Target, a bacterial helix-turn-helix domain protein: MTAADDHLNALFKALGDSTRRRIIDELSRRSRQSLFEIHTRVLQEYGVDLTRQAFSRHLSALEAAGVLVVEWQGTTKLHSLNTKPLVELRSGWLSKFGENE

Starting nanobody (VHH): DVQLVESGGGLVQPGGSLRLSCAASGFTISTYVMGWFRQAPGKEREFIGAILGRAGSIYYEVSEKGRFTISRDNSKNTLYLQMNSLRPEDTAVYYCAAIWLPRSGKKNDYWGQGTLVTVSS

Here is the predicted structure of the unmutated complex.
């Protein structure tokens, strides 16, 4: 298994969870969010009512898959969506499906 | 008829402790994002921390780490703020709130009237 296959597999695993897709949706609407802000908005918009530990693990999985950009404002970790791997998936392997419609 | 009523404020010496209460009526606090805020004279309102939904996850503003503890008693529909190691700069009116972070539409936030905490020698 190549490194490129490992990266693609990690991306699909990260996207294969409804909570993580809702986190992606939230970050697509508003960048530079703390854990508190993301968790609160995902609870309010989608009813996802998880412990902080469980929610934080979802963010960590997205970060490990390369789907997040993180930055620090003082001691606060801010999260934004990294669209590059999603764009590459859309324009790469996925582009051959449905493009004649 | 939604109401939030804070209590437990008062005068305390530096290094002291206070426990604030926020009694809610007209709604169930365990289904909301409930937060504590404070406002010192002439300053902007400052977020302290919040407790989220039925899972009860607690978040604190980083600057308040270790001195303040948020808890709630769902059977009494009451939110608490335990404040330890108080300093004169903690002097403020303390508010509880049911918070809605806007995205496109928003529900009304609900706020208490506040309780004054004075930390002075």
């Amino acid at each position: 298994m190549t490194a490129a296959d490992d990266h693609l597999n990690a991306l699909f695993k990260a996207l294969g969870d409804s909570t993580r897709r809702r986190i992606i949706d939230e970050l697509s609407r508003r960048s530079r969010q703390s854990l508190f802000e993301i968790h609160t908005r995902v609870l309010q918009e989608y009813g996802v009512d998880l412990t902080r530990q469980a929610f934080s693990r979802h963010l960590s999985a997205l970060e490990a898959a390369g789907v997040l950009v993180v930055e620090w404002q003082g001691t606060t970790k801010l999260h934004s969506l990294n669209t590059k791997p999603l764009v590459e998936l859309r324009s790469g392997w996925l582009s051959k499906f449905g493009e004649n419609e | 008829d939604v109401q939030l009523v804070e209590s437990g404020g008062g005068l305390v010496q530096p290094g002291g402790s206070l426990r604030l209460s926020c009694a809610a009526s007209g709604f169930t606090i365990s289904t909301y994002v409930m937060g504590w805020f404070r406002q010192a004279p002439g300053k902007e309102r400052e977020f302290i921390g919040a407790i989220l939904g039925r899972a009860g996850s607690i978040y604190y503003e980083v600057s308040e780490k270790g001195r303040f503890t948020i808890s709630r008693d769902n059977s009494k529909n009451t939110l608490y703020l335990q404040m330890n190691s108080l300093r004169p700069e903690d002097t403020a009116v303390y508010y509880c709130a049911a918070i809605w972070l806007p995205r496109s539409g928003k529900k009304n936030d609900y706020w208490g009237q506040g309780t004054l905490v004075t930390v002075s020698s």

The site centred on a helical stretch of the target, Leu35 to Gln44, and the neighbouring Asp49 to Arg52 segment. The binder's CDR2 lay along that segment and, with framework Phe47, gathered around target Phe36, while CDR3 reached target Arg30, Arg41 and Gln44. Numbering is sequential along each chain, not an antibody scheme, and all edits are to the binder. Every structure and binding outcome here was computed, not measured in an experiment.

The first design was S57L+I99L. Binder Ser57 had hydrogen-bonded to the backbone of target Leu50 and Arg52, and binder Ile99 had a backbone hydrogen bond to target Gln44. Predicted affinity decreased sharply, and the model could not place the binder reliably. Leucine lacks serine's hydroxyl and needs more room, a plausible cause, though I99L may have contributed.

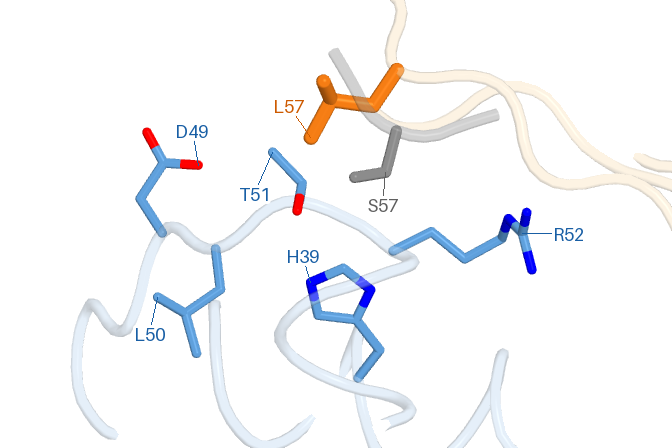
S57L near target His39 and Asp49 to Arg52, with the old side chain gray, the new one orange and target residues blue. The close-ups each come from a single predicted structure, whose polar contacts are dashed; only those that persist from model to model count as bonds in the text.

V33W+I58G replaced a valine resting against target Thr40 and an isoleucine whose backbone bonded to target Arg52. By the model, this design was much less likely to bind than the start, which remained the reference. No dependable pose emerged. Tryptophan may have crowded the helix, or glycine may have loosened the CDR2 strand.

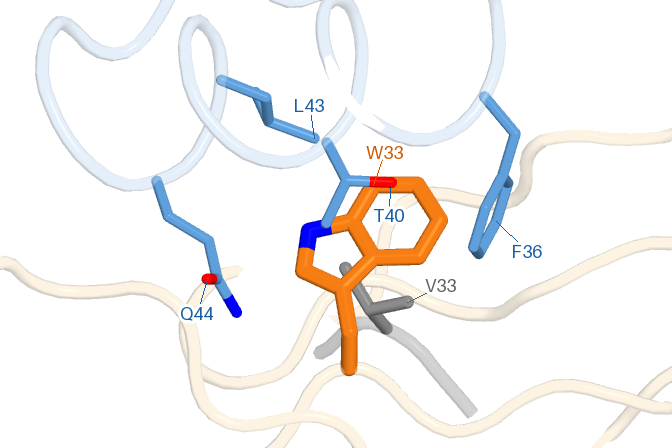
V33W with target Phe36, Thr40, Leu43 and Gln44.

Next came G53D+R54S+W100Y. The glycine had grazed target Leu43 and Asp49, the arginine's backbone had bonded to that aspartate, and the tryptophan had lain against target Gln44. Predicted affinity fell steeply, with no trustworthy complex to inspect. A new carboxylate beside target Asp49 could have been repelled, but the edits were not separated.

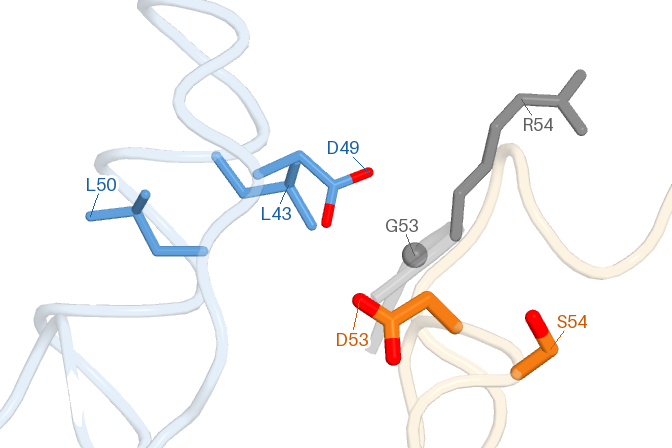
G53D and R54S laid onto the earlier design's pose, beside target Leu43, Asp49 and Leu50.

I58L+P102L changed residues that made backbone hydrogen bonds to target Arg52 and Arg30, respectively. Predicted affinity increased, and this design became the reference. Both leucines touched the target only lightly, without those bonds. Elsewhere, binder Val33 gained contact with target Phe36 and binder Ser57 with target Thr51, while binder Leu52 left target Thr40. The benefit may have come from a small resettling of the interface.

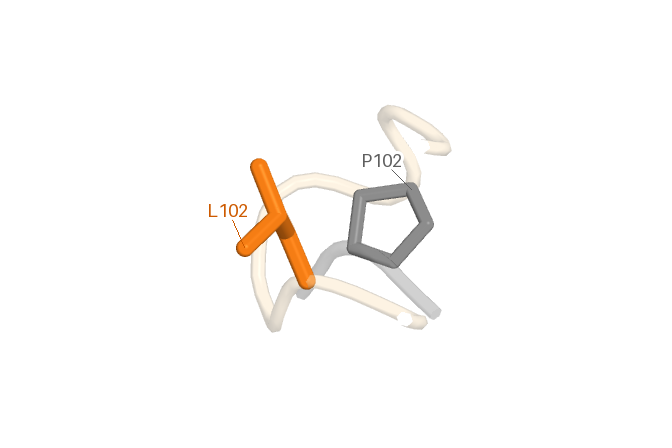
P102L, with no target residue close enough to be drawn.

In Y32K+L101I, the tyrosine had no consistent target contact, while the leucine sat against target Glu37, Thr40 and Arg41 and bonded through its backbone to target Gln44. Predicted affinity was essentially unchanged, so neither edit was kept. Binder Ile101 retained those contacts except target Glu37, and binder Ser57 lost target Thr51. Either aliphatic side chain seemed to suit position 101.

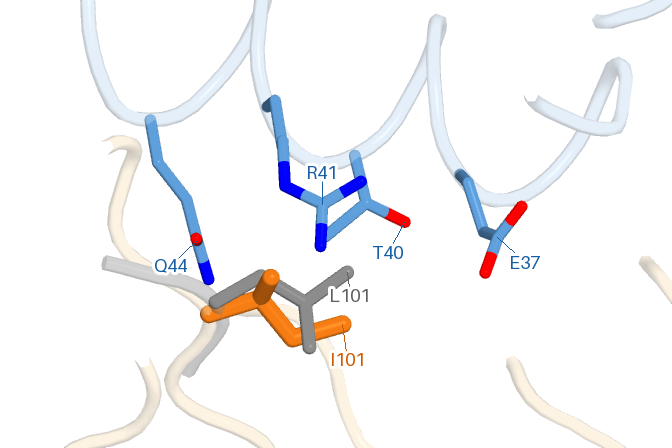
L101I with target Glu37, Thr40, Arg41 and Gln44.

G53H+L101F+R103Q altered that same leucine, the glycine near target Leu43, and an arginine that lay against the like-charged target Arg29 and made a backbone bond to target Arg30. The model rated this design far less likely to bind and found no convincing placement. Any relief of repulsion was perhaps outweighed by fitting rings at binder positions 53 and 101.

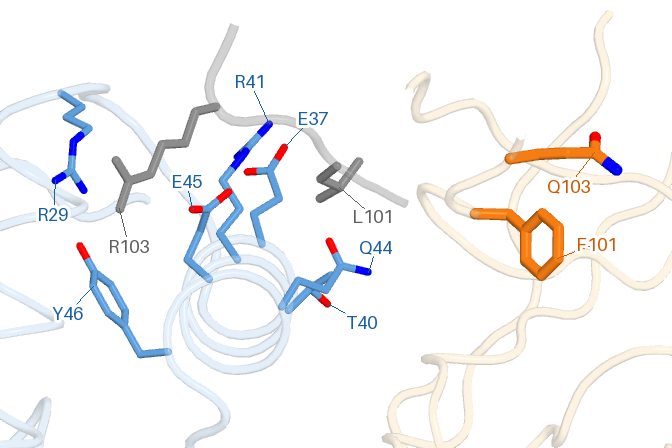
L101F and R103Q laid onto the earlier design's pose, with target residues including Arg29, Thr40, Arg41 and Glu45.

G53M+R103L+S104E revisited that glycine and arginine, along with a serine that just brushed target Arg30. A large decrease in predicted affinity followed, and the binding geometry was uncertain. Glutamate could in principle have paired with target Arg30, but the repeated loss of binder Gly53 suggested that this turn needed glycine's small size or backbone freedom.

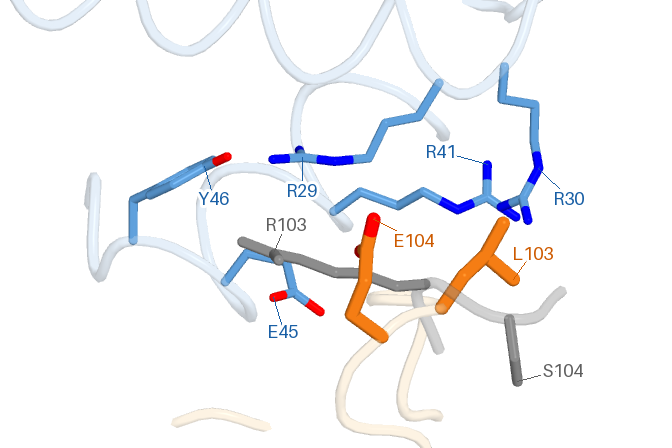
R103L and S104E laid onto the earlier design's pose, near target Arg29, Arg30, Arg41 and Glu45.

W100R+L102P+D109Y replaced the tryptophan against target Gln44, the leucine skimming target Arg30 and Arg41, and an aspartate with no lasting target contact. This design was more likely to bind, by the model, and all three edits entered the reference. Binder Pro102 made backbone bonds to target Arg30 and Arg41, and binder Lys107 gained a salt bridge to target Glu37. The new arginine hardly reached target Gln44 and the tyrosine found no steady partner, so any help from them was probably indirect, through the shape of CDR3.

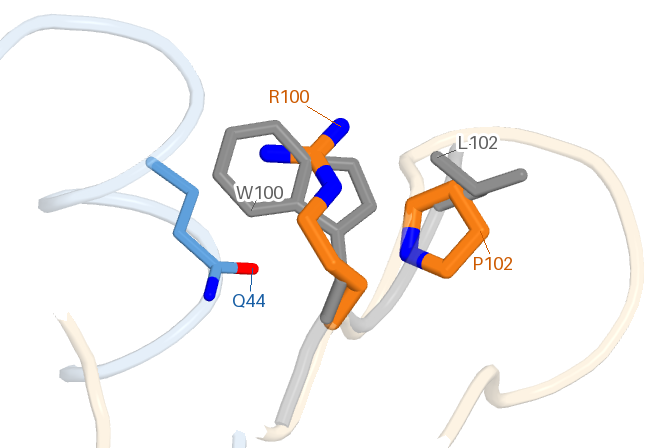
L102P and W100R with target Gln44.

V33N+P102Y exchanged that proline and the valine lying against target Phe36 and Thr40. Predicted affinity dropped far below the reference. Binder Asn33 hydrogen-bonded to target Gln44 instead, and binder Tyr102 kept only the backbone bond to target Arg41. Although contacts appeared elsewhere, they apparently did not repay the loss of nonpolar packing at position 33. The tyrosine could also have been costly.

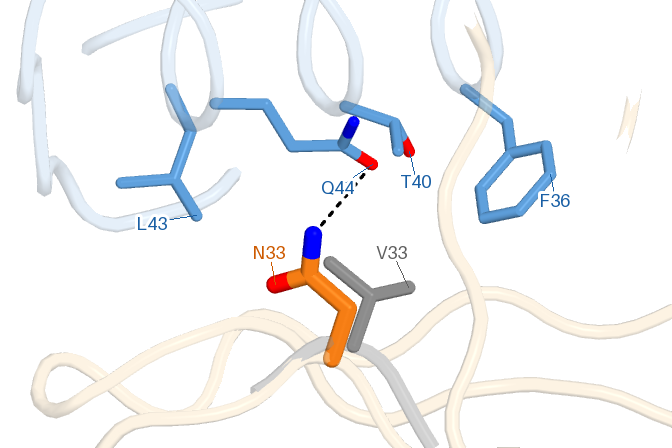
V33N with target Phe36, Thr40, Leu43 and Gln44.

P102L+S104T changed the proline bonded to target Arg30 and Arg41 and the serine at the edge of target Arg30. The design was about as likely to bind, by the model, and the reference stayed. Binder Leu102 held the backbone bond to target Arg41 while binder Thr104 took up one to target Arg30, which looked like an even trade.

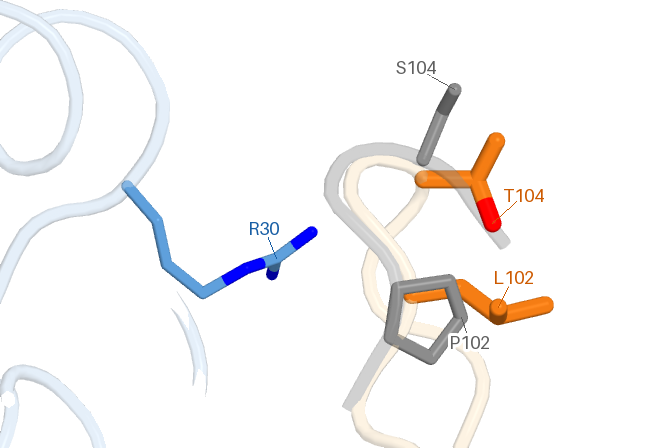
P102L and S104T beside target Arg30.

G53K+R100S involved only glancing contacts, the glycine's with target Leu43 and Asp49 and the arginine's with target Gln44. Predicted affinity decreased greatly, and no reliable pose was found. Lysine might have complemented target Asp49, yet designs with either charge at binder position 53 had now fared badly, pointing more toward shape than electrostatics.

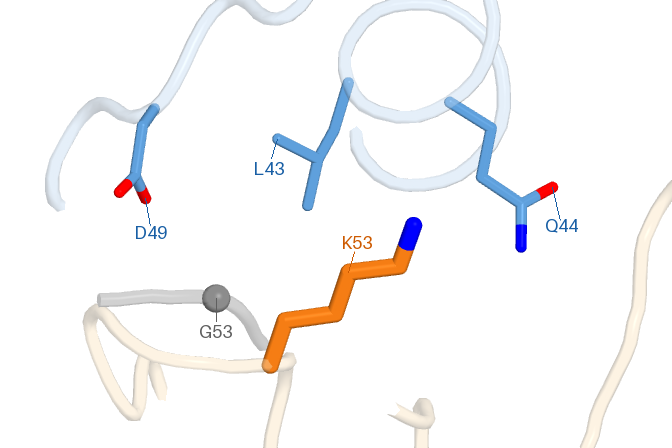
G53K with target Leu43, Gln44 and Asp49.

L101I+P102L combined two familiar edits, at the leucine lying across target Glu37, Thr40 and Arg41 and the proline bonded to target Arg30 and Arg41. Predicted affinity rose, making this the reference. Binder Ile101 kept the packing and the bond to target Gln44, and added a backbone bond to target Arg41, which binder Leu102 only grazed. Binder Arg103 lost its contacts with target Arg29 and Arg30 and its packing against target Glu45, and came near the like-charged target Arg41. Each edit had appeared in a design with no net change, so the gain probably depended on the surrounding loop.

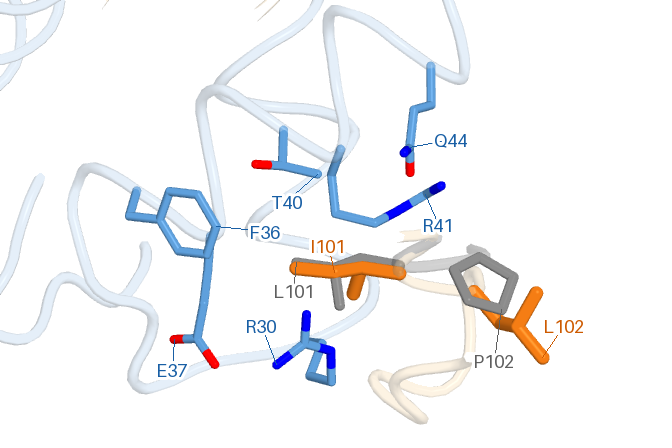
L101I and P102L with target residues including Glu37, Thr40, Arg41 and Gln44.

Y59E+R100K removed a tyrosine that nestled among target Leu35, Phe36, His39 and Arg52 and hydrogen-bonded to the histidine, plus the arginine just reaching target Gln44. Predicted affinity held about level, and the edits were not carried forward. Binder Glu59 still touched target Phe36 and formed a salt bridge with target Arg52, while binder Lys100 stayed peripheral. The charge pair may have offset the lost tyrosine contacts, along with binder Phe47's lost packing and binder Ser57's lost bond to target Leu50.

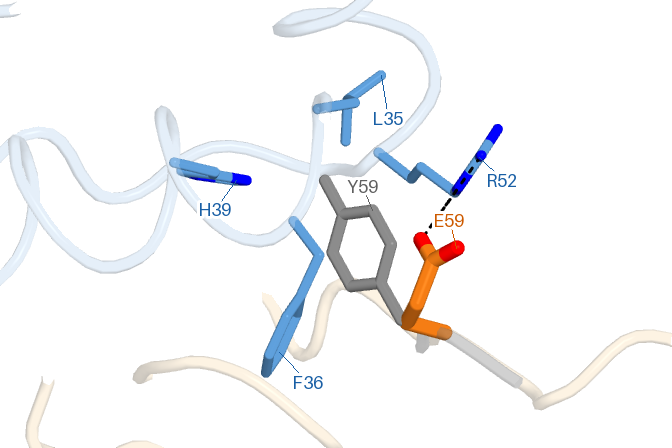
Y59E with target Leu35, Phe36, His39 and Arg52.

R54W+R103G replaced two arginines. The first had a backbone bond to target Asp49, and the second lay against target Arg41 and formed a salt bridge with target Glu45. Binding became much less likely, by the model. Binder Trp54 preserved its backbone bond and binder Gly103 made one to target Arg41, but the salt bridge and packing were gone. That loss, perhaps with a floppier CDR3, seemed the likelier cause.

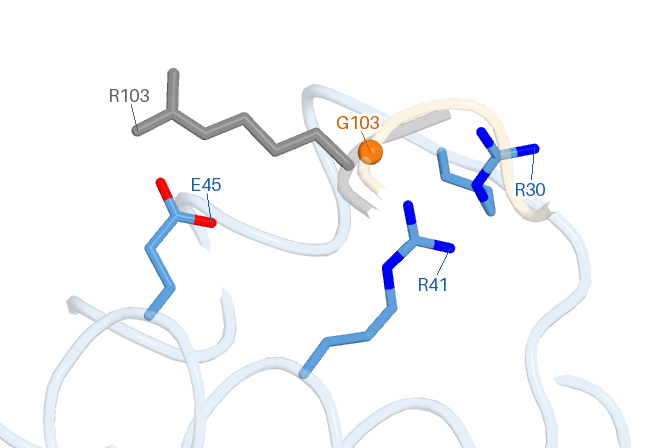
R103G with target Arg30, Arg41 and Glu45.

V33A+L102P shortened the valine touching target Phe36 and swapped the leucine brushing target Arg41. The decrease in predicted affinity was large. Binder Ala33 made only faint contact with target Thr40, while binder Pro102 regained a backbone bond to target Arg41. Since proline had served in an earlier reference, lost packing against target Phe36 was the stronger suspect.

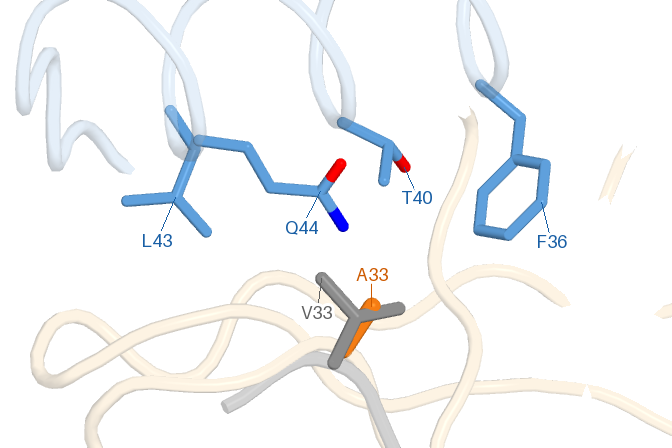
V33A with target Phe36, Thr40, Leu43 and Gln44.

L52N+L58I changed one leucine set against target Phe36 and His39 and another with a backbone bond to target Arg52. The model made this design far less likely to bind. Binder Ile58 kept the bond, but binder Asn52 touched target Leu43 instead of the two rings. A polar amide was presumably a poor cover for that aromatic surface.

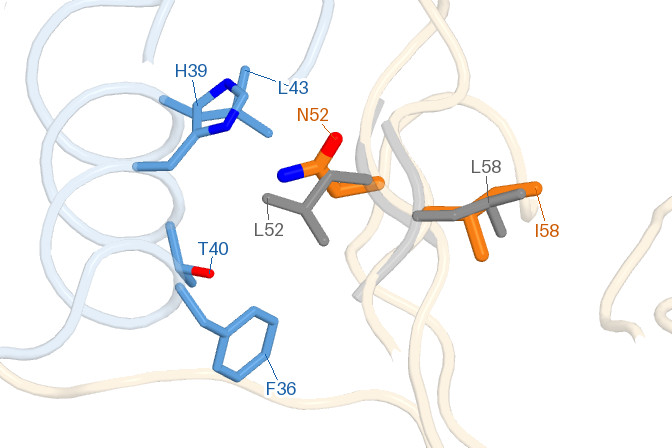
L52N and L58I with target Phe36, His39, Thr40 and Leu43.

A50V+G53L+S57N enlarged the alanine against target Phe36, the glycine near target Leu43 and Asp49, and the serine bonded to the target backbone. Predicted affinity fell heavily, and the model settled on no credible arrangement. Crowding along CDR2 was a reasonable explanation, though no single edit could be blamed.

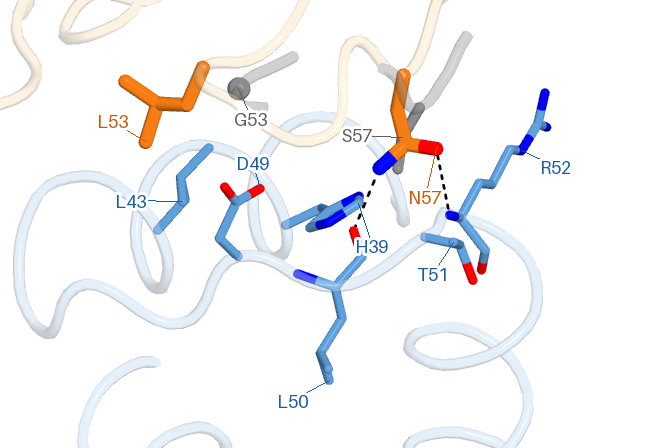
S57N and G53L with target His39, Leu43 and Asp49 to Arg52.

The best design overall was the reference established by L101I+P102L. It carried I58L+W100R+L101I+P102L+D109Y relative to the start, with much higher predicted affinity and a confidently modelled interface.

Its sequence: DVQLVESGGGLVQPGGSLRLSCAASGFTISTYVMGWFRQAPGKEREFIGAILGRAGSLYYEVSEKGRFTISRDNSKNTLYLQMNSLRPEDTAVYYCAAIRILRSGKKNYYWGQGTLVTVSS

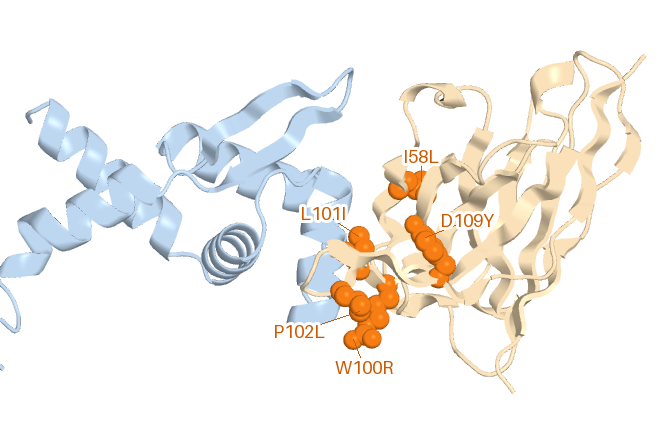
The final complex, with the target pale blue, the binder pale orange and side chains that differ from the start as orange spheres.

Against this target, the predictions favored a nonpolar cradle for target Phe36, built from binder Val33, Phe47, Ala50, Leu52 and Tyr59. Medium aliphatic side chains looked best at 33 and 52, whereas 59 also tolerated a glutamate paired with target Arg52. They also favored a compact CDR2, with binder Gly53 and Ser57 retained and the backbone at 54, 55 and 58 bonding to target Asp49 and Arg52.

In CDR3, they favored an aliphatic residue at 101, backbone bonds to target Arg41 and Gln44, and positive side chains at 103 and 107 facing target Glu45 and Glu37. Binder positions 100 and 102 were more forgiving and depended on context. The edits to avoid, inferred throughout from designs with several changes, were any side chain at 53, more bulk at 57, a polar residue at 52, a bulky, tiny or polar residue at 33, and removal of binder Arg103.